Mutations in a nanobody designed against a Paraburkholderia glutaredoxin family protein

The starting design was a nanobody (VHH) that lay across a helix and the neighboring strands and loops of a glutaredoxin family protein from Paraburkholderia. All structures were modeled, so every effect on binding is a prediction rather than a measurement.

Target sequence: MQTRTKPPRLVLYGRAWCHLCDDMHAALAPLAAAAGAQIEVIDVDSDPAFQALYDELVPVLLGDGVELCHYHLDEARVRAALGLGV

Starting design: EVQLVESGGGLVQPGGSLRLSCTASGMDFSYSPMGWYRQAPGNQRELAATIDGSGRTYYADSVKGRFTISRDKNTVYLQMNSLKPEDTAVYYCHLLHIDGGGRPISYWGQGTQVTVSS

A model of the two together, with the target as the first chain:
Amino acid sequence: MQTRTKPPRLVLYGRAWCHLCDDMHAALAPLAAAAGAQIEVIDVDSDPAFQALYDELVPVLLGDGVELCHYHLDEARVRAALGLGV
Amino acid sequence: EVQLVESGGGLVQPGGSLRLSCTASGMDFSYSPMGWYRQAPGNQRELAATIDGSGRTYYADSVKGRFTISRDKNTVYLQMNSLKPEDTAVYYCHLLHIDGGGRPISYWGQGTQVTVSS
Repeated sequence: MQTRTKPPRLVLYGRAWCHLCDDMHAALAPLAAAAGAQIEVIDVDSDPAFQALYDELVPVLLGDGVELCHYHLDEARVRAALGLGV
Repeated sequence: EVQLVESGGGLVQPGGSLRLSCTASGMDFSYSPMGWYRQAPGNQRELAATIDGSGRTYYADSVKGRFTISRDKNTVYLQMNSLKPEDTAVYYCHLLHIDGGGRPISYWGQGTQVTVSS
């Protein structure tokens, strides 16, 4: 019953001065708002381990630890993960 | 309270193998990379291998093909094969904590000595 209303935890790995990162965040924001989900934005340059894992994928969006998309927002996949309609 | 418990270090001959383990407690690891840094005398601490909660891995060029990192829930393992004298270092378990409310925080183990010598 309530499991369909629990949005995944969204983590967006990005960096400063990154147009693709800004574009993904801007496209994600209204979807997250519609679902009541919070977006945690992590600067990949804040730690060598983030760089090691995600540098070539930035911007990359994870939902509950699973990659949803990278480089460009996949709206259909994100809507499905958030429980939003078409 | 985050705690990291390391084990598995020691002395081994060149060509030998060791397996390091590190168990983390006190938090949710779903988004937190864990891994191993190493520091040889006179050098800066360097990232050797890391793995995230989904199983995505990274290896430094100096250890690729010889080291394998793996994870079982709260425990991370580093299988070190074909060890060389150059691998001699203190190995530190590293947890990069993401809790959803703040900036990532690094937690470090106490370190375990690995010595590769004939």

Numbering is sequential along each chain. Binder P33, T50, Y58, L96 and P104 gathered around the target helix carrying F50, A52 and L53. In CDR2, D52 hydrogen-bonded to target Y54, and R56 formed a salt bridge with target E67. CDR1 reached target D64 and G65, while the CDR3 backbone hydrogen-bonded to target R9 and E40. Each step mutated the parent sequence, meaning the best design up to that point.

Step 1. The binder bearing Y58T in CDR2 was predicted to hold the target less well than the parent sequence. Tyrosine had rested on target A52. Threonine kept that contact, hydrogen-bonded to the A52 backbone and reached target L53. These additions apparently did not replace the broad aromatic ring.

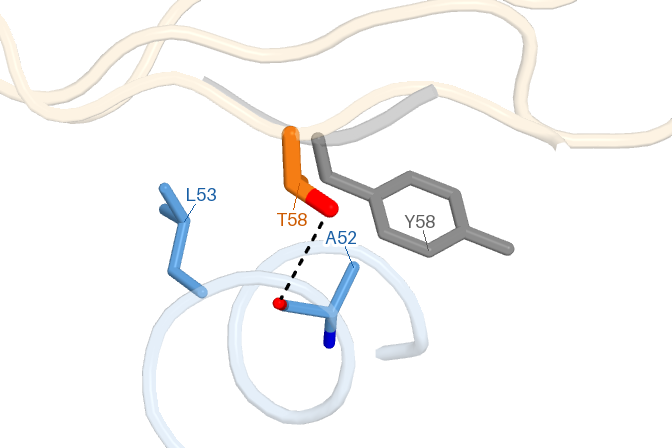
Y58T beside target A52 and L53, with the old side chain gray, the new one orange and target residues blue. These views use one predicted model apiece and draw its polar contacts as dashes; the text counts only contacts that most of the models share.

Step 2. With R56E+G100R, the binder showed a computed loss of affinity. In CDR2, R56 had lain against target L53, Y54 and L57 and paired with E67; glutamate retained only L53. In CDR3, R100 lost glycine's backbone hydrogen bond to target E40. Reversing the charge near E67 was a plausible cost, although neither mutation was tested alone.

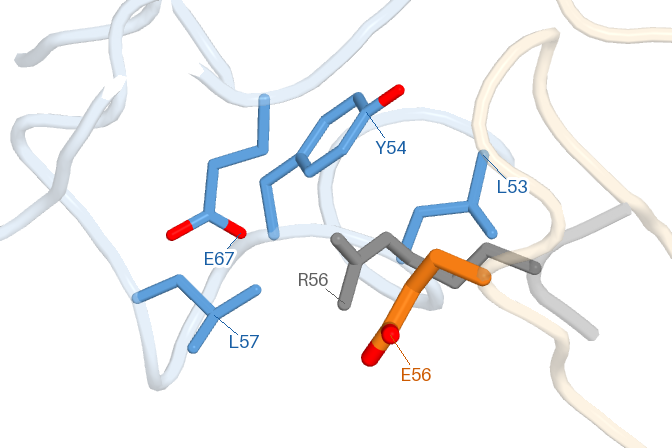
R56E with target L53, Y54, L57 and E67.

Step 3. After D52E, predicted affinity fell below that of the parent sequence. Glutamate preserved the hydrogen bond and packing with target Y54 and added contact with L53. The contacts did not explain the loss, though the longer side chain may have been harder to accommodate.

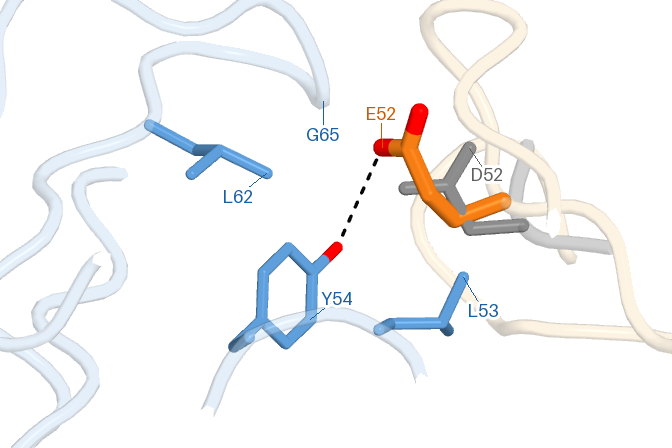
D52E with target L53, Y54, L62 and G65.

Step 4. S106D in CDR3 was expected to leave binding about unchanged, and was not kept. Serine had hydrogen-bonded to target D47, whereas aspartate put a like charge beside it. The tolerance suggested that this bond contributed little.

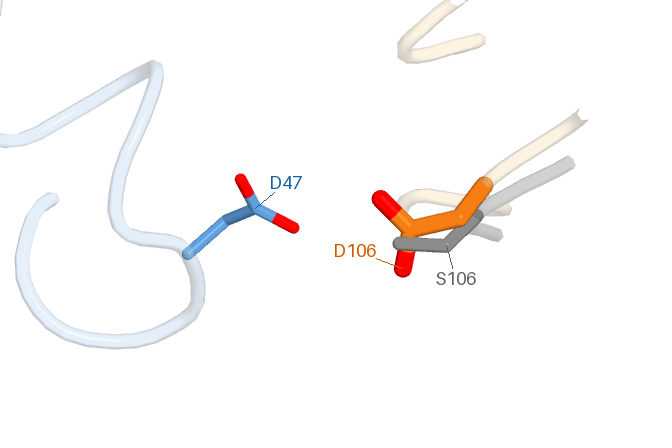
S106D beside target D47.

Step 5. The Y58M+G100Y variant lost affinity in the model. Methionine still met target A52, but without a ring. Y100 leaned on target R9, and the backbone hydrogen bond to target E40 shifted from binder G100 to G101. Either mutation could have been responsible.

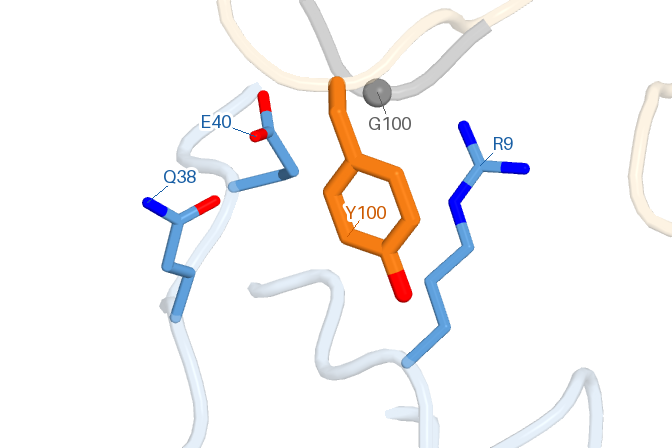
G100Y with target R9, Q38 and E40.

Step 6. The binder bearing T50H in CDR2 was predicted to bind about as well as the parent sequence, which was retained. Histidine kept threonine's contact with target L53 and extended to A49. There seemed to be room for a ring here, but no reward for it.

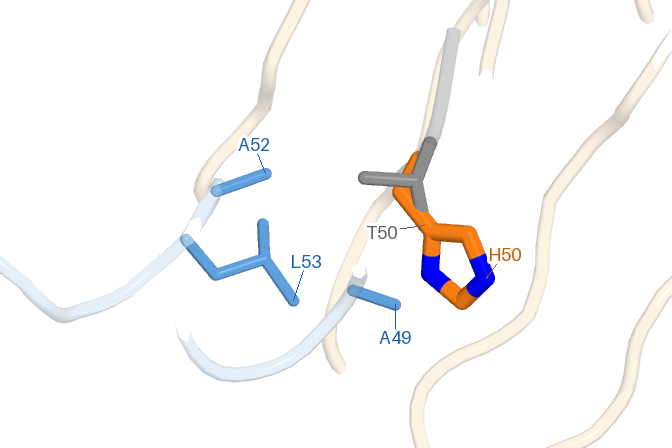
T50H with target A49, A52 and L53.

Step 7. With D99Y in CDR3, the binder showed a computed gain in affinity and became the parent sequence. Aspartate had only grazed target R9, and tyrosine only grazed R9 and E40, so direct contacts offered little explanation. Removing a negative charge near E40 or altering the loop's conformation may have helped.

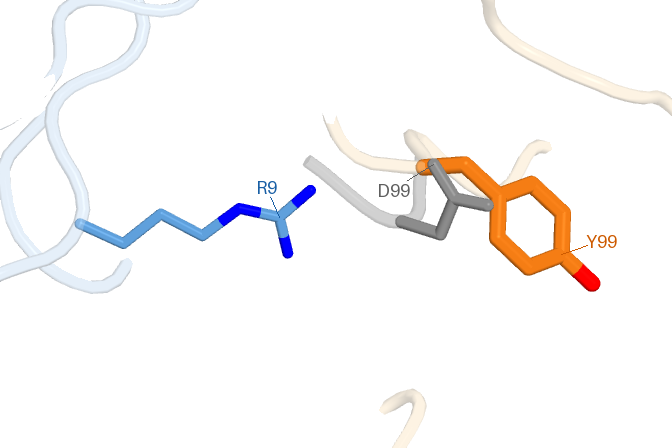
D99Y near target R9.

Step 8. After T50S, predicted affinity declined. Threonine had packed against target L53, while serine merely brushed A49 and L53. Together with the tolerance of histidine, this suggested that position 50 needed enough bulk to reach the helix.

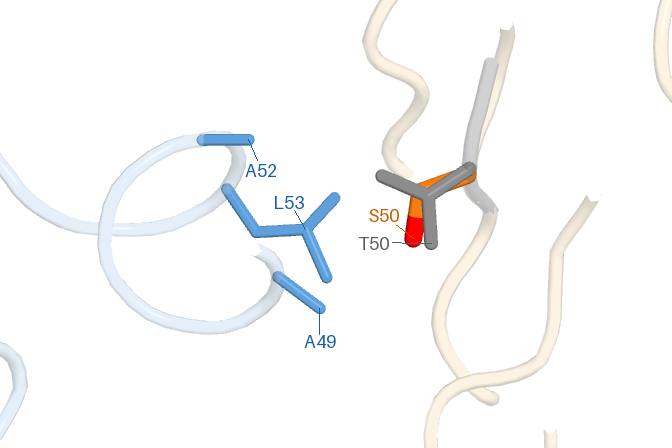
T50S with target A49, A52 and L53.

Step 9. D52G+T57Q+G102L was expected to weaken binding. G52 gave up the hydrogen bond and packing with target Y54, and Q57, like threonine, hardly reached target L53. In CDR3, L102 lost the backbone hydrogen bond that glycine made to target E40 in this parent. Binder R56 also lost its salt bridge to E67, leaving several possible causes.

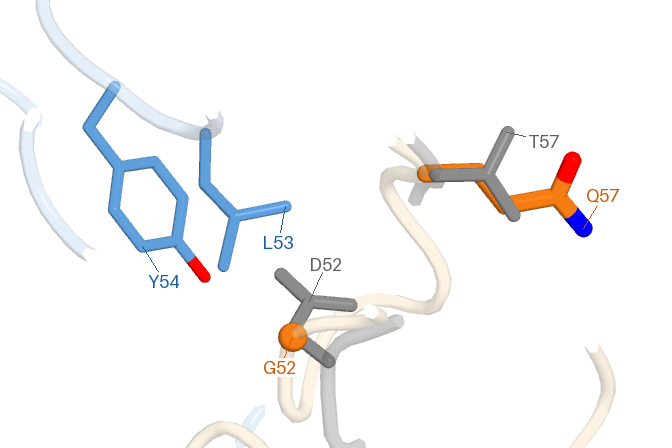
D52G and T57Q with target L53 and Y54.

Step 10. The Y31E variant roughly kept its modeled affinity and was not adopted. In this parent, the CDR1 tyrosine only skimmed target D64 and G65. Glutamate packed against both but brought a like charge close to D64, effects that may have offset each other.

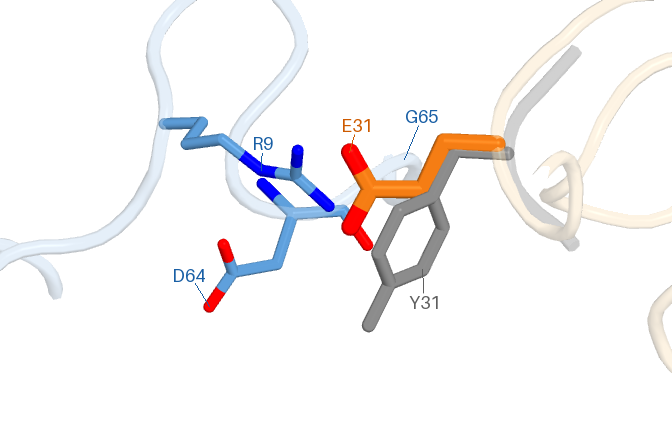
Y31E with target R9, D64 and G65.

Step 11. The binder bearing T50V+S54I, both in CDR2, was predicted to bind far less well than the parent sequence. Valine preserved contact with target L53, and isoleucine pressed against target G65 and V66, where serine had scarcely touched G65. Crowding or the loss of two hydroxyl groups might have mattered, but the contacts did not account for so large a drop.

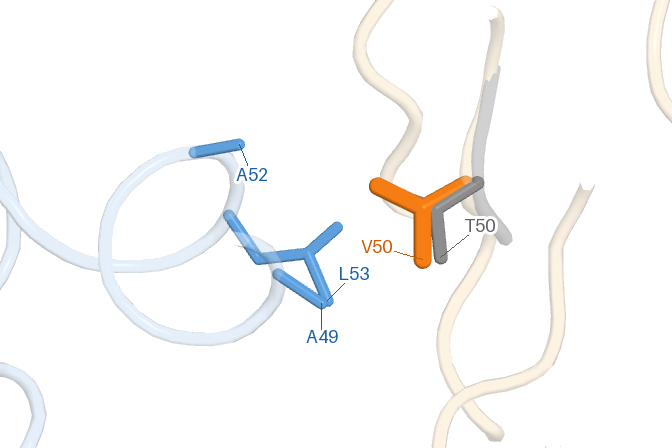
T50V with target A49, A52 and L53.

Step 12. With P33I+G53S+L96I, the binder showed a computed gain in affinity and became the parent sequence. I33 in CDR1 kept the contacts with target F50 and L53, and I96 in CDR3 kept those with D47 and F50. In CDR2, where G53 had no stable partner, serine packed on target G65 and hydrogen-bonded to its backbone. Binder I98 left F50 and gained target Y13, and the S106 bond to D47 disappeared. The new hydrogen bond or a closer hydrophobic fit could have helped, but the mutations were not separated.

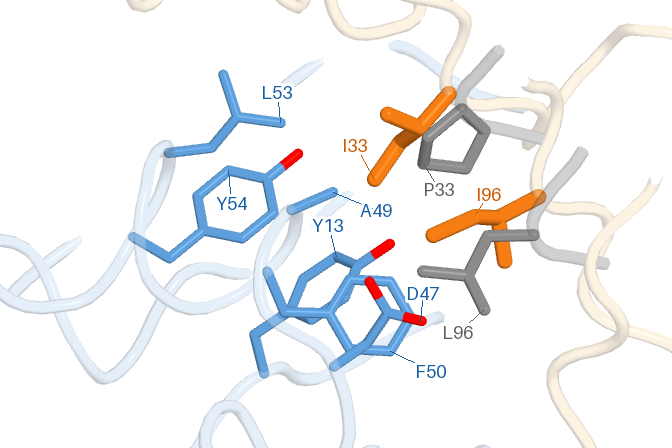
P33I and L96I with target Y13, D47, A49, F50, L53 and Y54.

Step 13. After Y31W+I98P, predicted affinity decreased. Tryptophan covered more of the target, adding V11, L62 and G63, but lacked the hydrogen bond tyrosine made to D64 in this parent. In CDR3, P98 kept target I42 while losing Y13 and the backbone hydrogen bond to R9. Proline also restricts the backbone, so it may have outweighed any benefit from the larger ring.

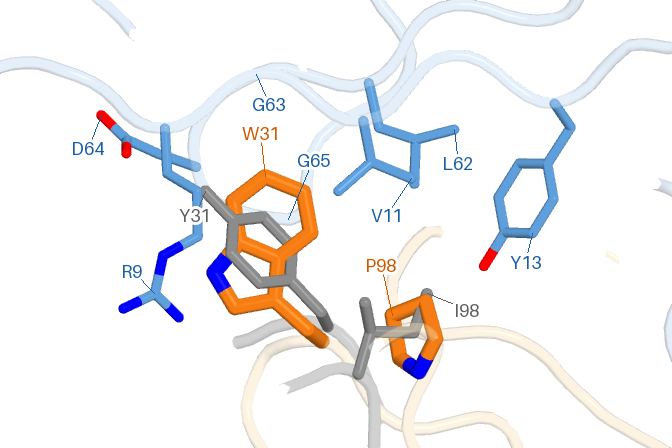
Y31W and I98P with target R9, V11, Y13 and L62 through G65.

Step 14. H97F in CDR3 was expected to weaken binding. Both side chains made only glancing contact with target R9, so the interface gave no explanation. Histidine may instead have supported the shape of the loop.

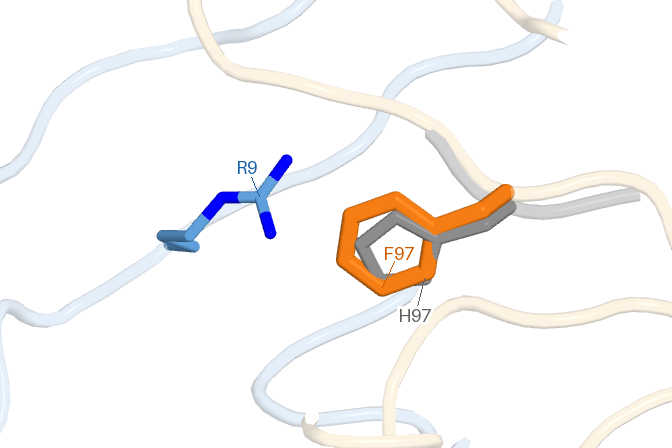
H97F near target R9.

Step 15. The T57L+Y58K+Y99L variant lost a great deal of affinity in the model. K58 still met target A52, L57 stayed at the fringe of target L53, and L99 remained marginal to target R9 and E40. Binder I98 returned from Y13 to F50. The loss of both tyrosines was consistent with steps 1 and 7, although the individual costs were unresolved.

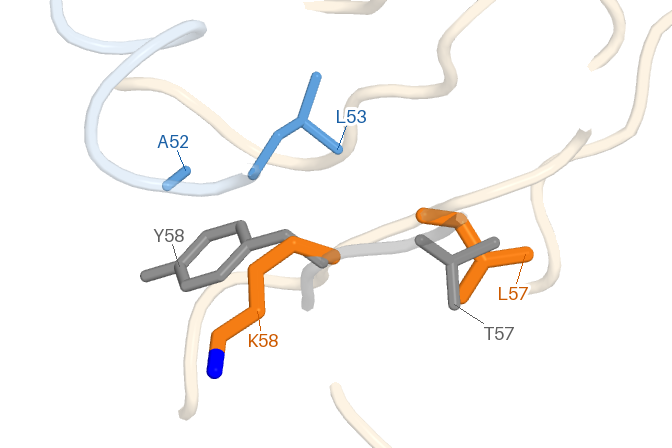
Y58K and T57L with target A52 and L53.

Step 16. The binder bearing Y31Q+G100E was predicted to bind better than the parent sequence and replaced it. Glutamine kept the packing on target D64 and G65, without tyrosine's hydrogen bond to D64 or contact with R9. E100, like glycine in this parent, only brushed target R9 and E40. Contacts did not explain the gain; a longer-range attraction between E100 and R9 was possible but was not isolated.

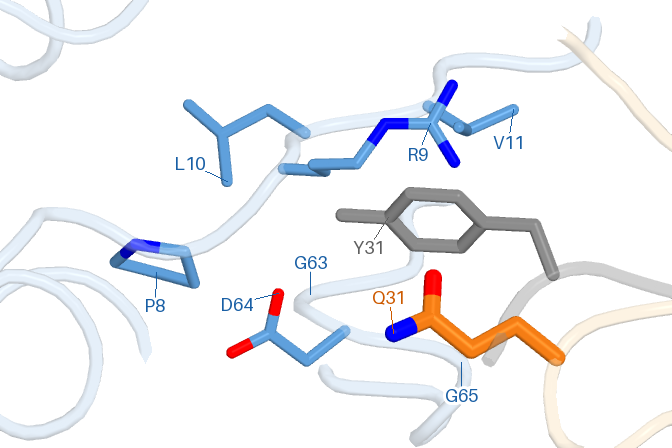
Y31Q with target P8 through V11 and G63 through G65.

Step 17. With D52G+Y99I+G102S, the binder showed a computed loss of affinity. G52 again relinquished target Y54, and binder R56 lost its packing there too. The S54 hydrogen bond to the target E67 backbone also vanished, while I99 and S102 remained peripheral. The pattern suggested that D52 helped seat CDR2, though removing Y99 may have contributed.

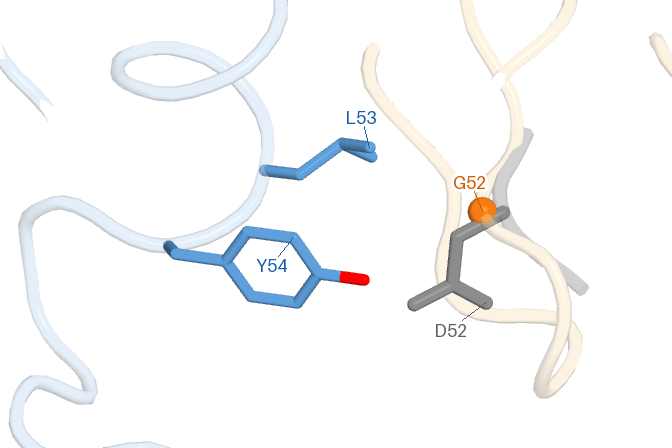
D52G with target L53 and Y54.

The best design was that of step 16, carrying Y31Q+P33I+G53S+L96I+D99Y+G100E. It was predicted to bind far better than the starting design, with a confidently modeled interface.

Final design: EVQLVESGGGLVQPGGSLRLSCTASGMDFSQSIMGWYRQAPGNQRELAATIDSSGRTYYADSVKGRFTISRDKNTVYLQMNSLKPEDTAVYYCHLIHIYEGGRPISYWGQGTQVTVSS

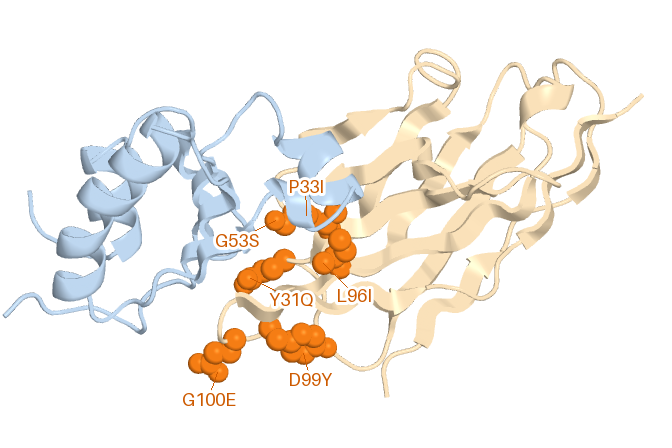
The final complex, with the target pale blue, the binder pale orange and side chains that differ from the start as orange spheres.

Overall, the predictions favored hydrophobic cover for target F50 and L53, supplied by binder I33, I96 and P104 with at least threonine's bulk at position 50, and a tyrosine at 58 against target A52. The adjoining surface was best matched by a polar CDR2: the short D52 bonded to target Y54, S53 and S54 bonded to the backbone at G65 and E67, and the positive R56 paired with E67. Binder I98 linked target R9, Y13 and I42, while H97 and Y99 were preferred despite little direct contact. Positions 31 and 106 tolerated substitution. The predictions argued against lengthening D52, shrinking T50, or replacing Y58 with threonine or H97 with phenylalanine. Less certainly, because they appeared only in combinations, they disfavored glycine at 52, an acid at 56, proline at 98 and the pairing of V50 with I54.